# Substitutions in an antibody Fv modelled against the YcfA protein

An asparagine in a helix of the target met the tip of CDR-H3 in the starting design, with both hydrogen bonds and close packing. The target was the predicted RNA binding protein YcfA from Bacillota (dsRBD-like fold, HicA-like mRNA interferase family), possibly a single domain of it. No experimental measurements were used, and all structures and binding effects are computational predictions.

Target sequence: MASIKFGDIVKLLKANGFVRVRVSGSHYQYKKAGHKGTVTVPCHGKDIAIGTLLSIEKQSGLSFRQA

Starting Fv: VH: QVQLPESGPRLVKPSETLSLTCSVSGELVSNSRFKWTWIRQHPGKGLEWIGNIDGSGSTDYSPSLKTRLTISIDTSKNQFYLRLNSATAADTAVYYCAREAAFILSGGNRVYWMDVWGQGTTVTVSS VL: DIVMTQSPLSLPVTPGEPASISCRSSQSLLTPNGLDLLDWYLQKPGQSPQLLIYLASIQASGVPDRFSGSGSGTYFTLKISRVEAEDVGVYYCMQGFKSPYTFGQGTKVEIK

Computed backbone of the complex, before any changes:
Amino acid sequence: MASIKFGDIVKLLKANGFVRVRVSGSHYQYKKAGHKGTVTVPCHGKDIAIGTLLSIEKQSGLSFRQA
Amino acid sequence: QVQLPESGPRLVKPSETLSLTCSVSGELVSNSRFKWTWIRQHPGKGLEWIGNIDGSGSTDYSPSLKTRLTISIDTSKNQFYLRLNSATAADTAVYYCAREAAFILSGGNRVYWMDVWGQGTTVTVSS
Amino acid sequence: DIVMTQSPLSLPVTPGEPASISCRSSQSLLTPNGLDLLDWYLQKPGQSPQLLIYLASIQASGVPDRFSGSGSGTYFTLKISRVEAEDVGVYYCMQGFKSPYTFGQGTKVEIK
Repeated sequence: MASIKFGDIVKLLKANGFVRVRVSGSHYQYKKAGHKGTVTVPCHGKDIAIGTLLSIEKQSGLSFRQA
Repeated sequence: QVQLPESGPRLVKPSETLSLTCSVSGELVSNSRFKWTWIRQHPGKGLEWIGNIDGSGSTDYSPSLKTRLTISIDTSKNQFYLRLNSATAADTAVYYCAREAAFILSGGNRVYWMDVWGQGTTVTVSS
Repeated sequence: DIVMTQSPLSLPVTPGEPASISCRSSQSLLTPNGLDLLDWYLQKPGQSPQLLIYLASIQASGVPDRFSGSGSGTYFTLKISRVEAEDVGVYYCMQGFKSPYTFGQGTKVEIK
């Protein structure tokens, strides 16, 4: 299982046009023009658990496990 | 587990064709998310990108080698190949095959990096 | 062709201490999407190259956290926070921005 960090997710989301629209407690929320819904990224810890990563992939429509 | 062993003759005579095979396991060479790449390393020197091919057969070649170079793919054998015509001593090197993985951007554009490498095979061009 | 220049070319290190390698490109590697197409590879003695860092700062799978990449545009840095004996080898930067894809000359890291 590849380990991916919070900062890497944010970098890749921004590269695809997502912008941070809200910080609520330990969660960052991202939106992209023309994209339905928000992408919620937990900001606690450096590594993202696989279940959380799969949720972010579903919300964003991106794949982060290519490498 | 993706593996990319290189194979072919270790000694090639000048003016003859250098031919190598990369046998891919653990991934299909037809998978559109990847490109298949040749890199070489001259004795005591750094790395040189040779070129790549995707599963549809589309290639990109280093301009310095382009006139002598063919990269091809056989999806039924899950292999891709390097052919370098008119070999000279300057082609003596360790040859690597590698997989280029992609991240897909908005609009379908892609960016790539080489995430898996073969073990390398030494080819000597000498009389 | 984009020329990639590494510094230093030889880097003797003491285990436990930090190390830093720089890579400069003759033109910007920054895409309009904000991604820098710069990768780092390590070739350990007798081995093939292995990916360490891609897109300037993302660690490849299985790479220890002591390796980090930074920089943008034309200047990039690979840092090892605490060098270990297994980190010896030749480090290469590579640009994936414009074909033909090109490598730096390599930085040989070895124990003092």

Numbering is sequential along each chain, not by an antibody scheme. Binder residues are marked VH or VL.

At the start, VH Phe103 and Ser106 contacted target Asn16. VL Asn33, Leu35, Leu55, Ser57 and Ile58 lined the helical face from target Asp8 to Ala15, and VL Asp65 formed a salt bridge with target Lys5. Each round tested a substitution against the reference, the best design up to that point.

## Round 1: VH p.Phe103Leu

VH Phe103, in CDR-H3, packed against target Leu12 and Asn16. The predicted outcome of p.Phe103Leu was a large loss of binding, and the reference was kept. The variant could not be placed reliably on the target. Leucine is also hydrophobic, but probably lacked the reach and broad face of the ring.

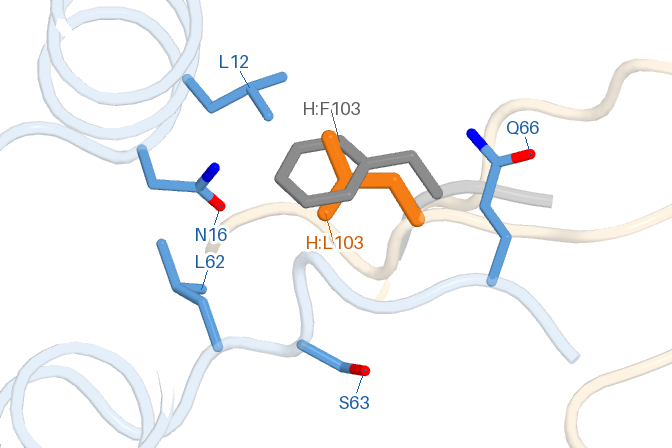
VH p.Phe103Leu near target Leu12, Asn16, Leu62, Ser63 and Gln66, with the old side chain gray, the new one orange and target residues blue. Throughout, dashed lines are the polar contacts of just the one model drawn; a bond that most other predictions lack is treated as absent in the text.

## Round 2: VH p.Asp115Asn

VH Asp115, at the base of CDR-H3, only grazed target Gln66. With p.Asp115Asn, the modelled association improved, and the variant became the reference. The asparagine lightly touched target Gln66 and Ala67, too little to explain the gain. Removing a negative charge near the target's C-terminal end, with almost no change of shape, may have helped.

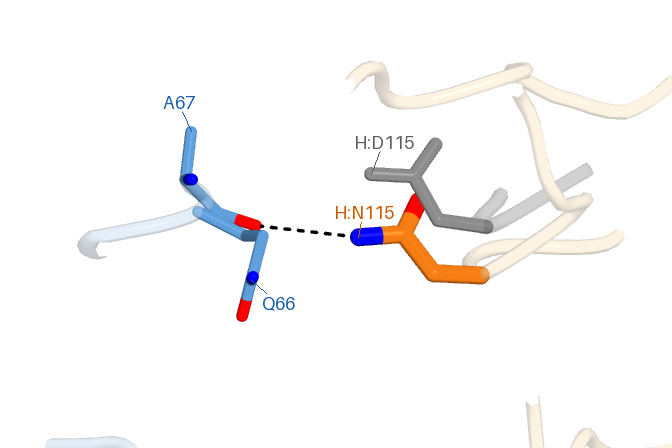
VH p.Asp115Asn beside target Gln66 and Ala67.

## Round 3: VL p.Gln59Arg

VL Gln59, in CDR-L2, made marginal contact with target Lys5 and Asp8. Swapping in p.Gln59Arg left an about equally good predicted binder, and it was not adopted. The arginine formed a salt bridge with target Asp47 but lay close to the positive target Lys5, which lost its salt bridge with VL Asp65. These effects plausibly cancelled.

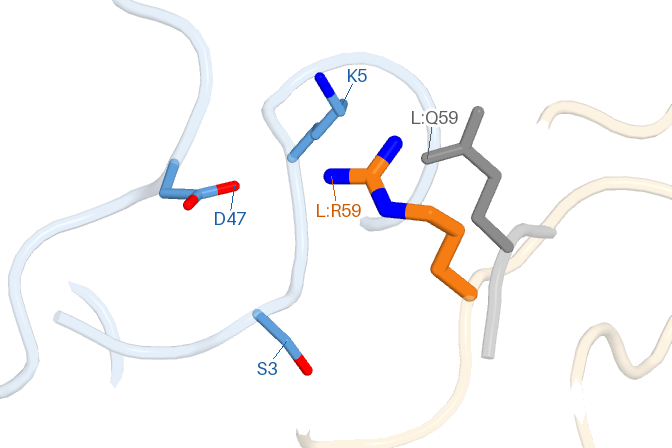
VL p.Gln59Arg with target Ser3, Lys5 and Asp47.

## Round 4: VL p.Phe97Tyr

VL Phe97, in CDR-L3, had no consistent contact with the target. The p.Phe97Tyr substitution left predicted affinity essentially unchanged and was not retained. Tyrosine made no steady contact either, so its hydroxyl apparently found no partner on the target.

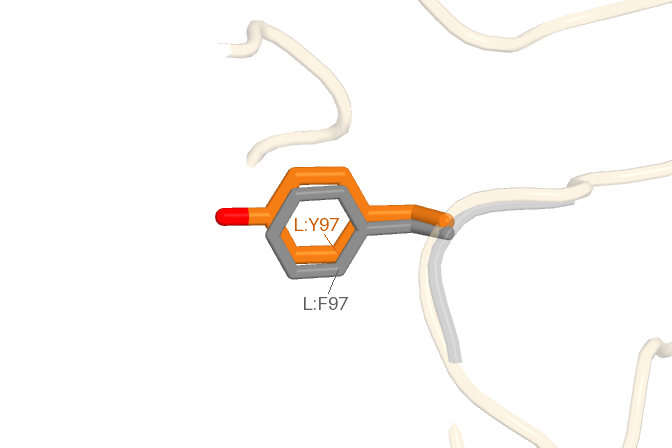
VL p.Phe97Tyr, with no target residue close enough to be drawn.

## Round 5: VH p.Ile104Pro

VH Ile104, in CDR-H3, brushed target Asn16 and Leu62. With p.Ile104Pro in place, the binder was predicted to outbind the reference by a wide margin, and it became the new reference.

The proline packed against target Leu62, and its backbone hydrogen-bonded to target Asn16. Nearby, VH Ser106 gave up its own backbone bond to that asparagine, packed against it instead, and gained a backbone-to-backbone bond with target Ala15. Proline restricts backbone rotation, so it may have held the loop in a shape that fitted the helix.

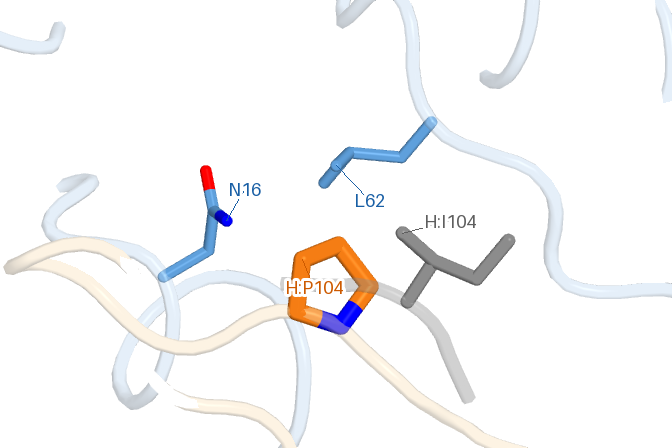
VH p.Ile104Pro next to target Asn16 and Leu62.

## Round 6: VL p.Ser57Tyr

VL Ser57, in CDR-L2, hydrogen-bonded to target Lys11. The computed outcome of p.Ser57Tyr was a severe loss of binding, and it was discarded. No dependable bound arrangement emerged. Tyrosine keeps a hydroxyl but carries it on a large ring, which probably could not fit so near the helix.

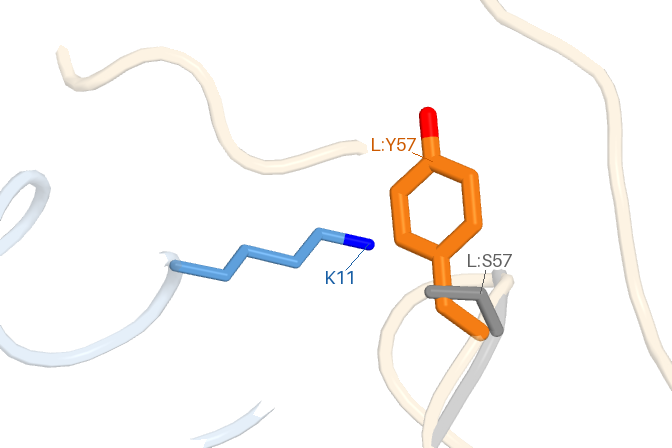
VL p.Ser57Tyr laid onto the earlier design's pose, with target Lys11.

## Round 7: VL p.Leu55Tyr

In the reference, VL Leu55 of CDR-L2 only lightly touched target Lys11 and Leu12. With p.Leu55Tyr, the predicted association deteriorated sharply, so leucine stayed. The position of the variant on the target was uncertain. The leucine's slight contact apparently did not signal spare room, and the bulkier ring may have crowded the helix or neighbouring binder loops.

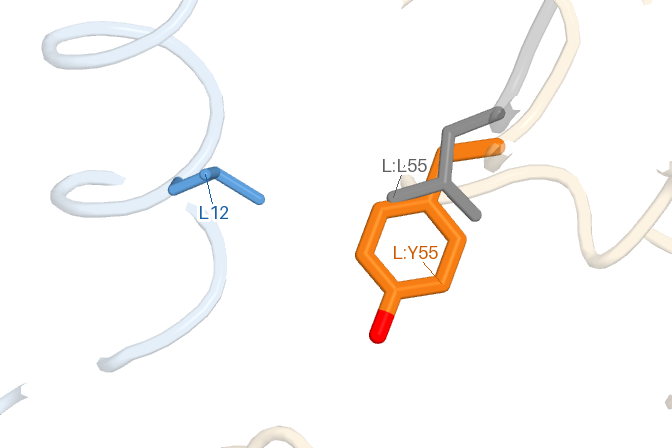
VL p.Leu55Tyr near target Leu12.

## Round 8: VH p.Asn115Tyr

VH Asn115 lay in glancing contact with target Gln66 and Ala67. Swapping in p.Asn115Tyr gave a weaker predicted binder, and asparagine was kept.

The tyrosine packed against target Gln66. VH Arg33 gained a hydrogen bond to target Ser63, VH Leu105 packed against target Ala15, and VH Ser106 gained a hydrogen bond to that alanine's backbone. VL Asp65 also ceased to lie near the like-charged target Asp47. These seemingly favorable changes did not explain the loss, but they showed that neutrality alone was not enough at this position.

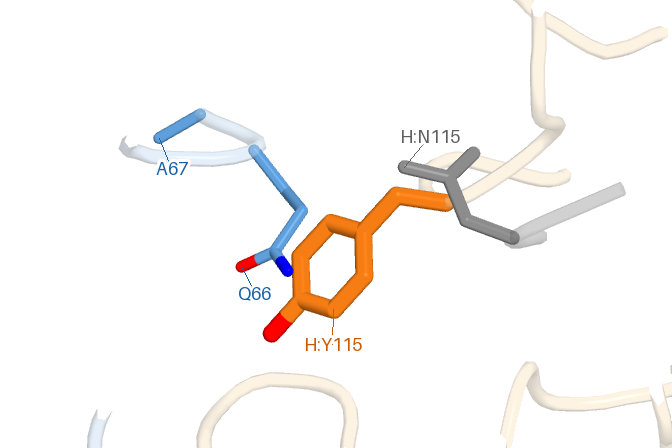
VH p.Asn115Tyr beside target Gln66 and Ala67.

## Round 9: VH p.Ser106Ala

VH Ser106, in CDR-H3, packed against target Asn16 and shared a backbone-to-backbone hydrogen bond with target Ala15. The p.Ser106Ala substitution boosted predicted affinity and was carried forward. Alanine kept both interactions, so the contacts offered no direct explanation. In the proline-containing loop, the hydroxyl may have been shielded from water without a good partner, a cost that a methyl side chain avoids.

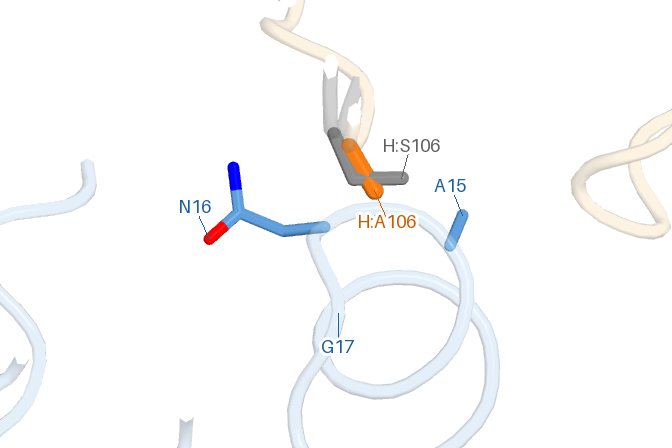
VH p.Ser106Ala with target Ala15, Asn16 and Gly17.

## Round 10: VL p.Ile58Tyr

VL Ile58, in CDR-L2, rested against target Asp8 and Leu12. With p.Ile58Tyr in place, the binder fell far below the reference in predicted binding, and the substitution was dropped. The complex could not be modelled with confidence. A compact, branched side chain probably fitted between these helix turns where a long ring could not.

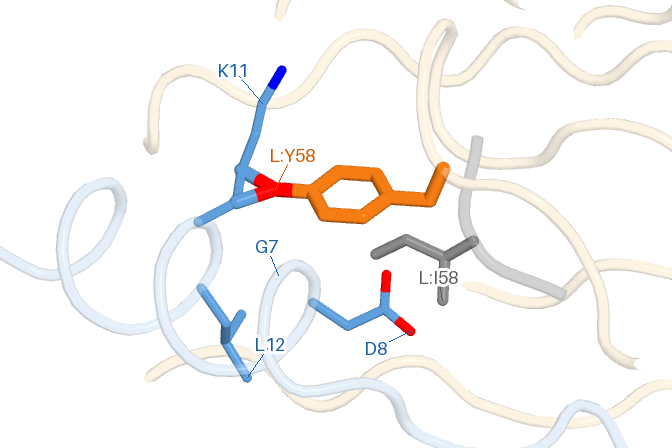
VL p.Ile58Tyr facing target Gly7, Asp8, Lys11 and Leu12.

## Round 11: VL p.Ser57Thr

VL Ser57 still hydrogen-bonded to target Lys11. The predicted outcome of p.Ser57Thr was no real change in binding, and serine remained. Threonine preserved the bond. Together with round 6, this suggested that the position suited a hydroxyl close to the backbone, with room for an extra methyl group but not a ring.

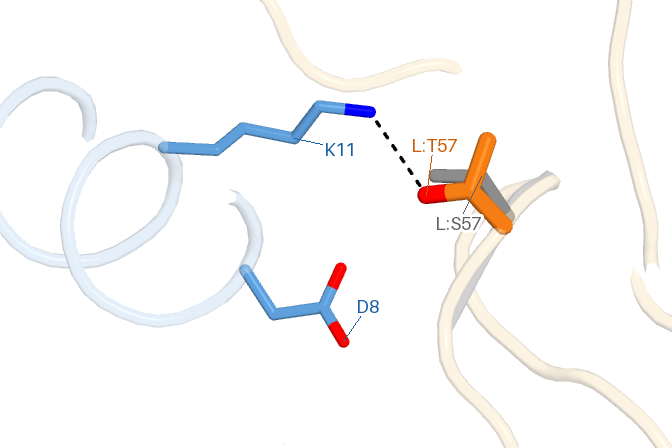
VL p.Ser57Thr near target Asp8 and Lys11.

## Round 12: VH p.Pro104Ala

VH Pro104 packed against target Leu62 and bonded to target Asn16 through its backbone. With p.Pro104Ala, the modelled association deteriorated, and proline was retained. Alanine kept the backbone bond but not the packing. VL Leu55 gained a backbone bond to target Lys11, while VL Tyr54 lost its packing against target Gln66. Less nonpolar surface and a looser loop were the likely costs.

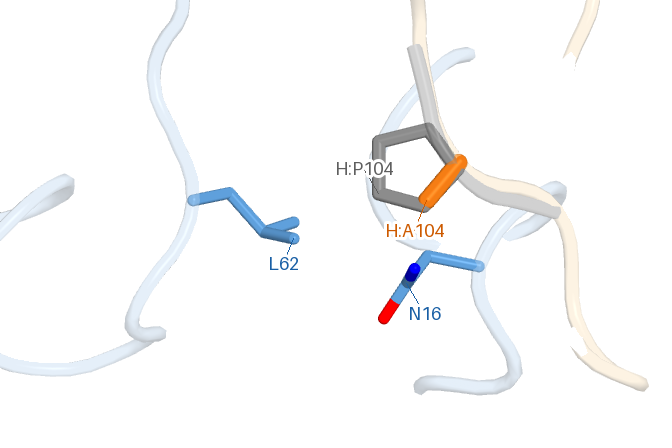
VH p.Pro104Ala next to target Asn16 and Leu62.

## Round 13: VH p.Pro104His

Histidine next replaced the same proline, which contacted target Asn16 and Leu62. Swapping in p.Pro104His left a much weaker predicted binder, and the reference stood. The backbone bond to target Asn16 survived, and VL Leu55 again bonded to target Lys11. However, packing against target Leu62 disappeared, as did the VH Phe103 packing against target Asn16 and the VH Ala106 bond to target Ala15. The larger, polar ring probably displaced the adjacent parts of the loop.

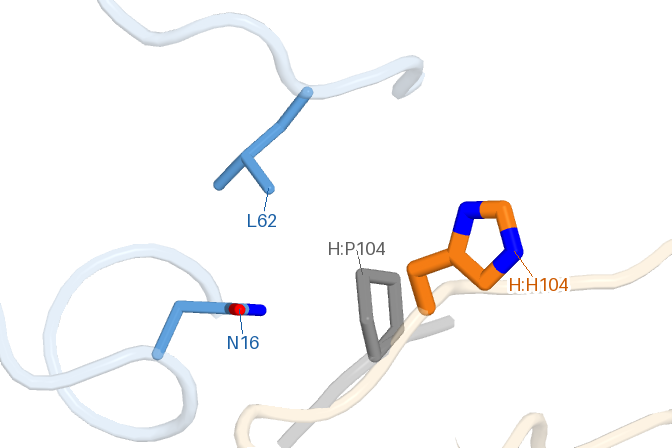
VH p.Pro104His next to target Asn16 and Leu62.

## Round 14: VL p.Phe97Tyr

This substitution was repeated on the current reference, in which VL Phe97 still had no steady target contact. It again had little effect on predicted affinity and was not kept. Tyrosine did not engage the target, consistent with a position outside the interface. VL Tyr54 lost its packing against target Gln66 at no evident cost.

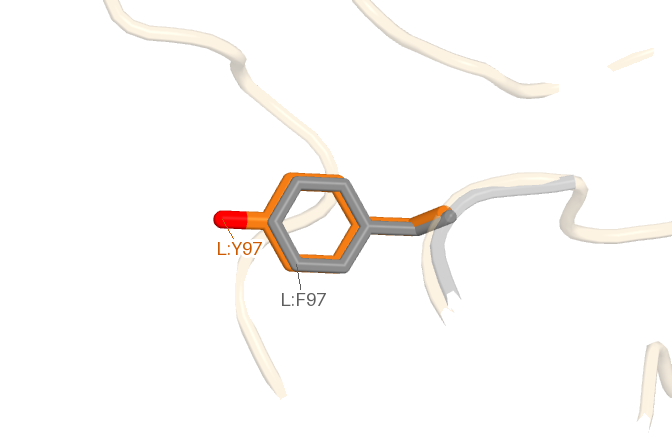
VL p.Phe97Tyr, with no target residue near enough to be shown.

## Round 15: VH p.Pro104Thr

VH Pro104 remained in contact with target Asn16 and Leu62. With p.Pro104Thr in place, the binder was predicted to underperform the reference substantially, and proline stayed. Threonine kept the backbone bond to target Asn16 but did not pack against target Leu62, and VH Phe103 lost its packing against target Phe64. Since alanine, histidine and threonine all retained that bond, proline's advantage probably lay in its rigidity and nonpolar fit.

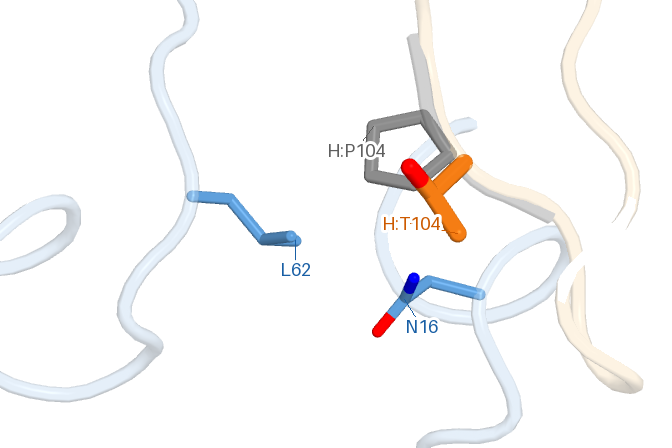
VH p.Pro104Thr next to target Asn16 and Leu62.

## The resulting design

The best design came from round 9 and carried VH p.Ile104Pro, p.Ser106Ala and p.Asp115Asn, with VL unchanged. It was predicted to bind far better than the starting Fv, and its interface was modelled with confidence.

Final Fv: VH: QVQLPESGPRLVKPSETLSLTCSVSGELVSNSRFKWTWIRQHPGKGLEWIGNIDGSGSTDYSPSLKTRLTISIDTSKNQFYLRLNSATAADTAVYYCAREAAFPLAGGNRVYWMNVWGQGTTVTVSS VL: DIVMTQSPLSLPVTPGEPASISCRSSQSLLTPNGLDLLDWYLQKPGQSPQLLIYLASIQASGVPDRFSGSGSGTYFTLKISRVEAEDVGVYYCMQGFKSPYTFGQGTKVEIK

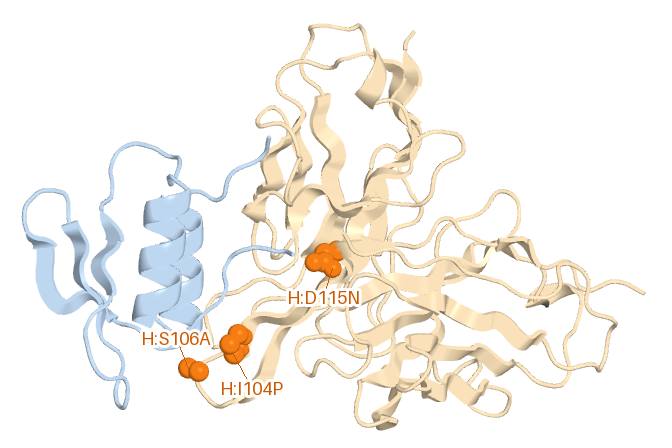
The final complex, with the target pale blue, the binder pale orange and side chains that differ from the start as orange spheres.

## What the predictions favored for this target

In CDR-H3, the predictions favored an aromatic ring at VH 103, where phenylalanine covered target Leu12, Asn16, Leu62 and Phe64. They favored proline at VH 104, against target Leu62, and alanine at VH 106, with the loop backbone bonding to target Asn16 and Ala15. At the peripheral VH 115, a small neutral amide was preferred to aspartate or tyrosine.

Along the helix, the predictions favored modest side chains: leucine at VL 55, serine or threonine at VL 57 for target Lys11, and isoleucine at VL 58 against target Asp8 and Leu12. VL Asn33 and Leu35 on the helix, VL Tyr54 and Ser61 at target Gln66, and VL Asp65 at target Lys5 completed the modelled interface but were never varied.

The changes to avoid were tyrosine at VL 55, 57 or 58, leucine at VH 103, and replacement of the VH 104 proline, especially by histidine or threonine. Arginine at VL 59 and tyrosine at VL 97 offered no predicted benefit.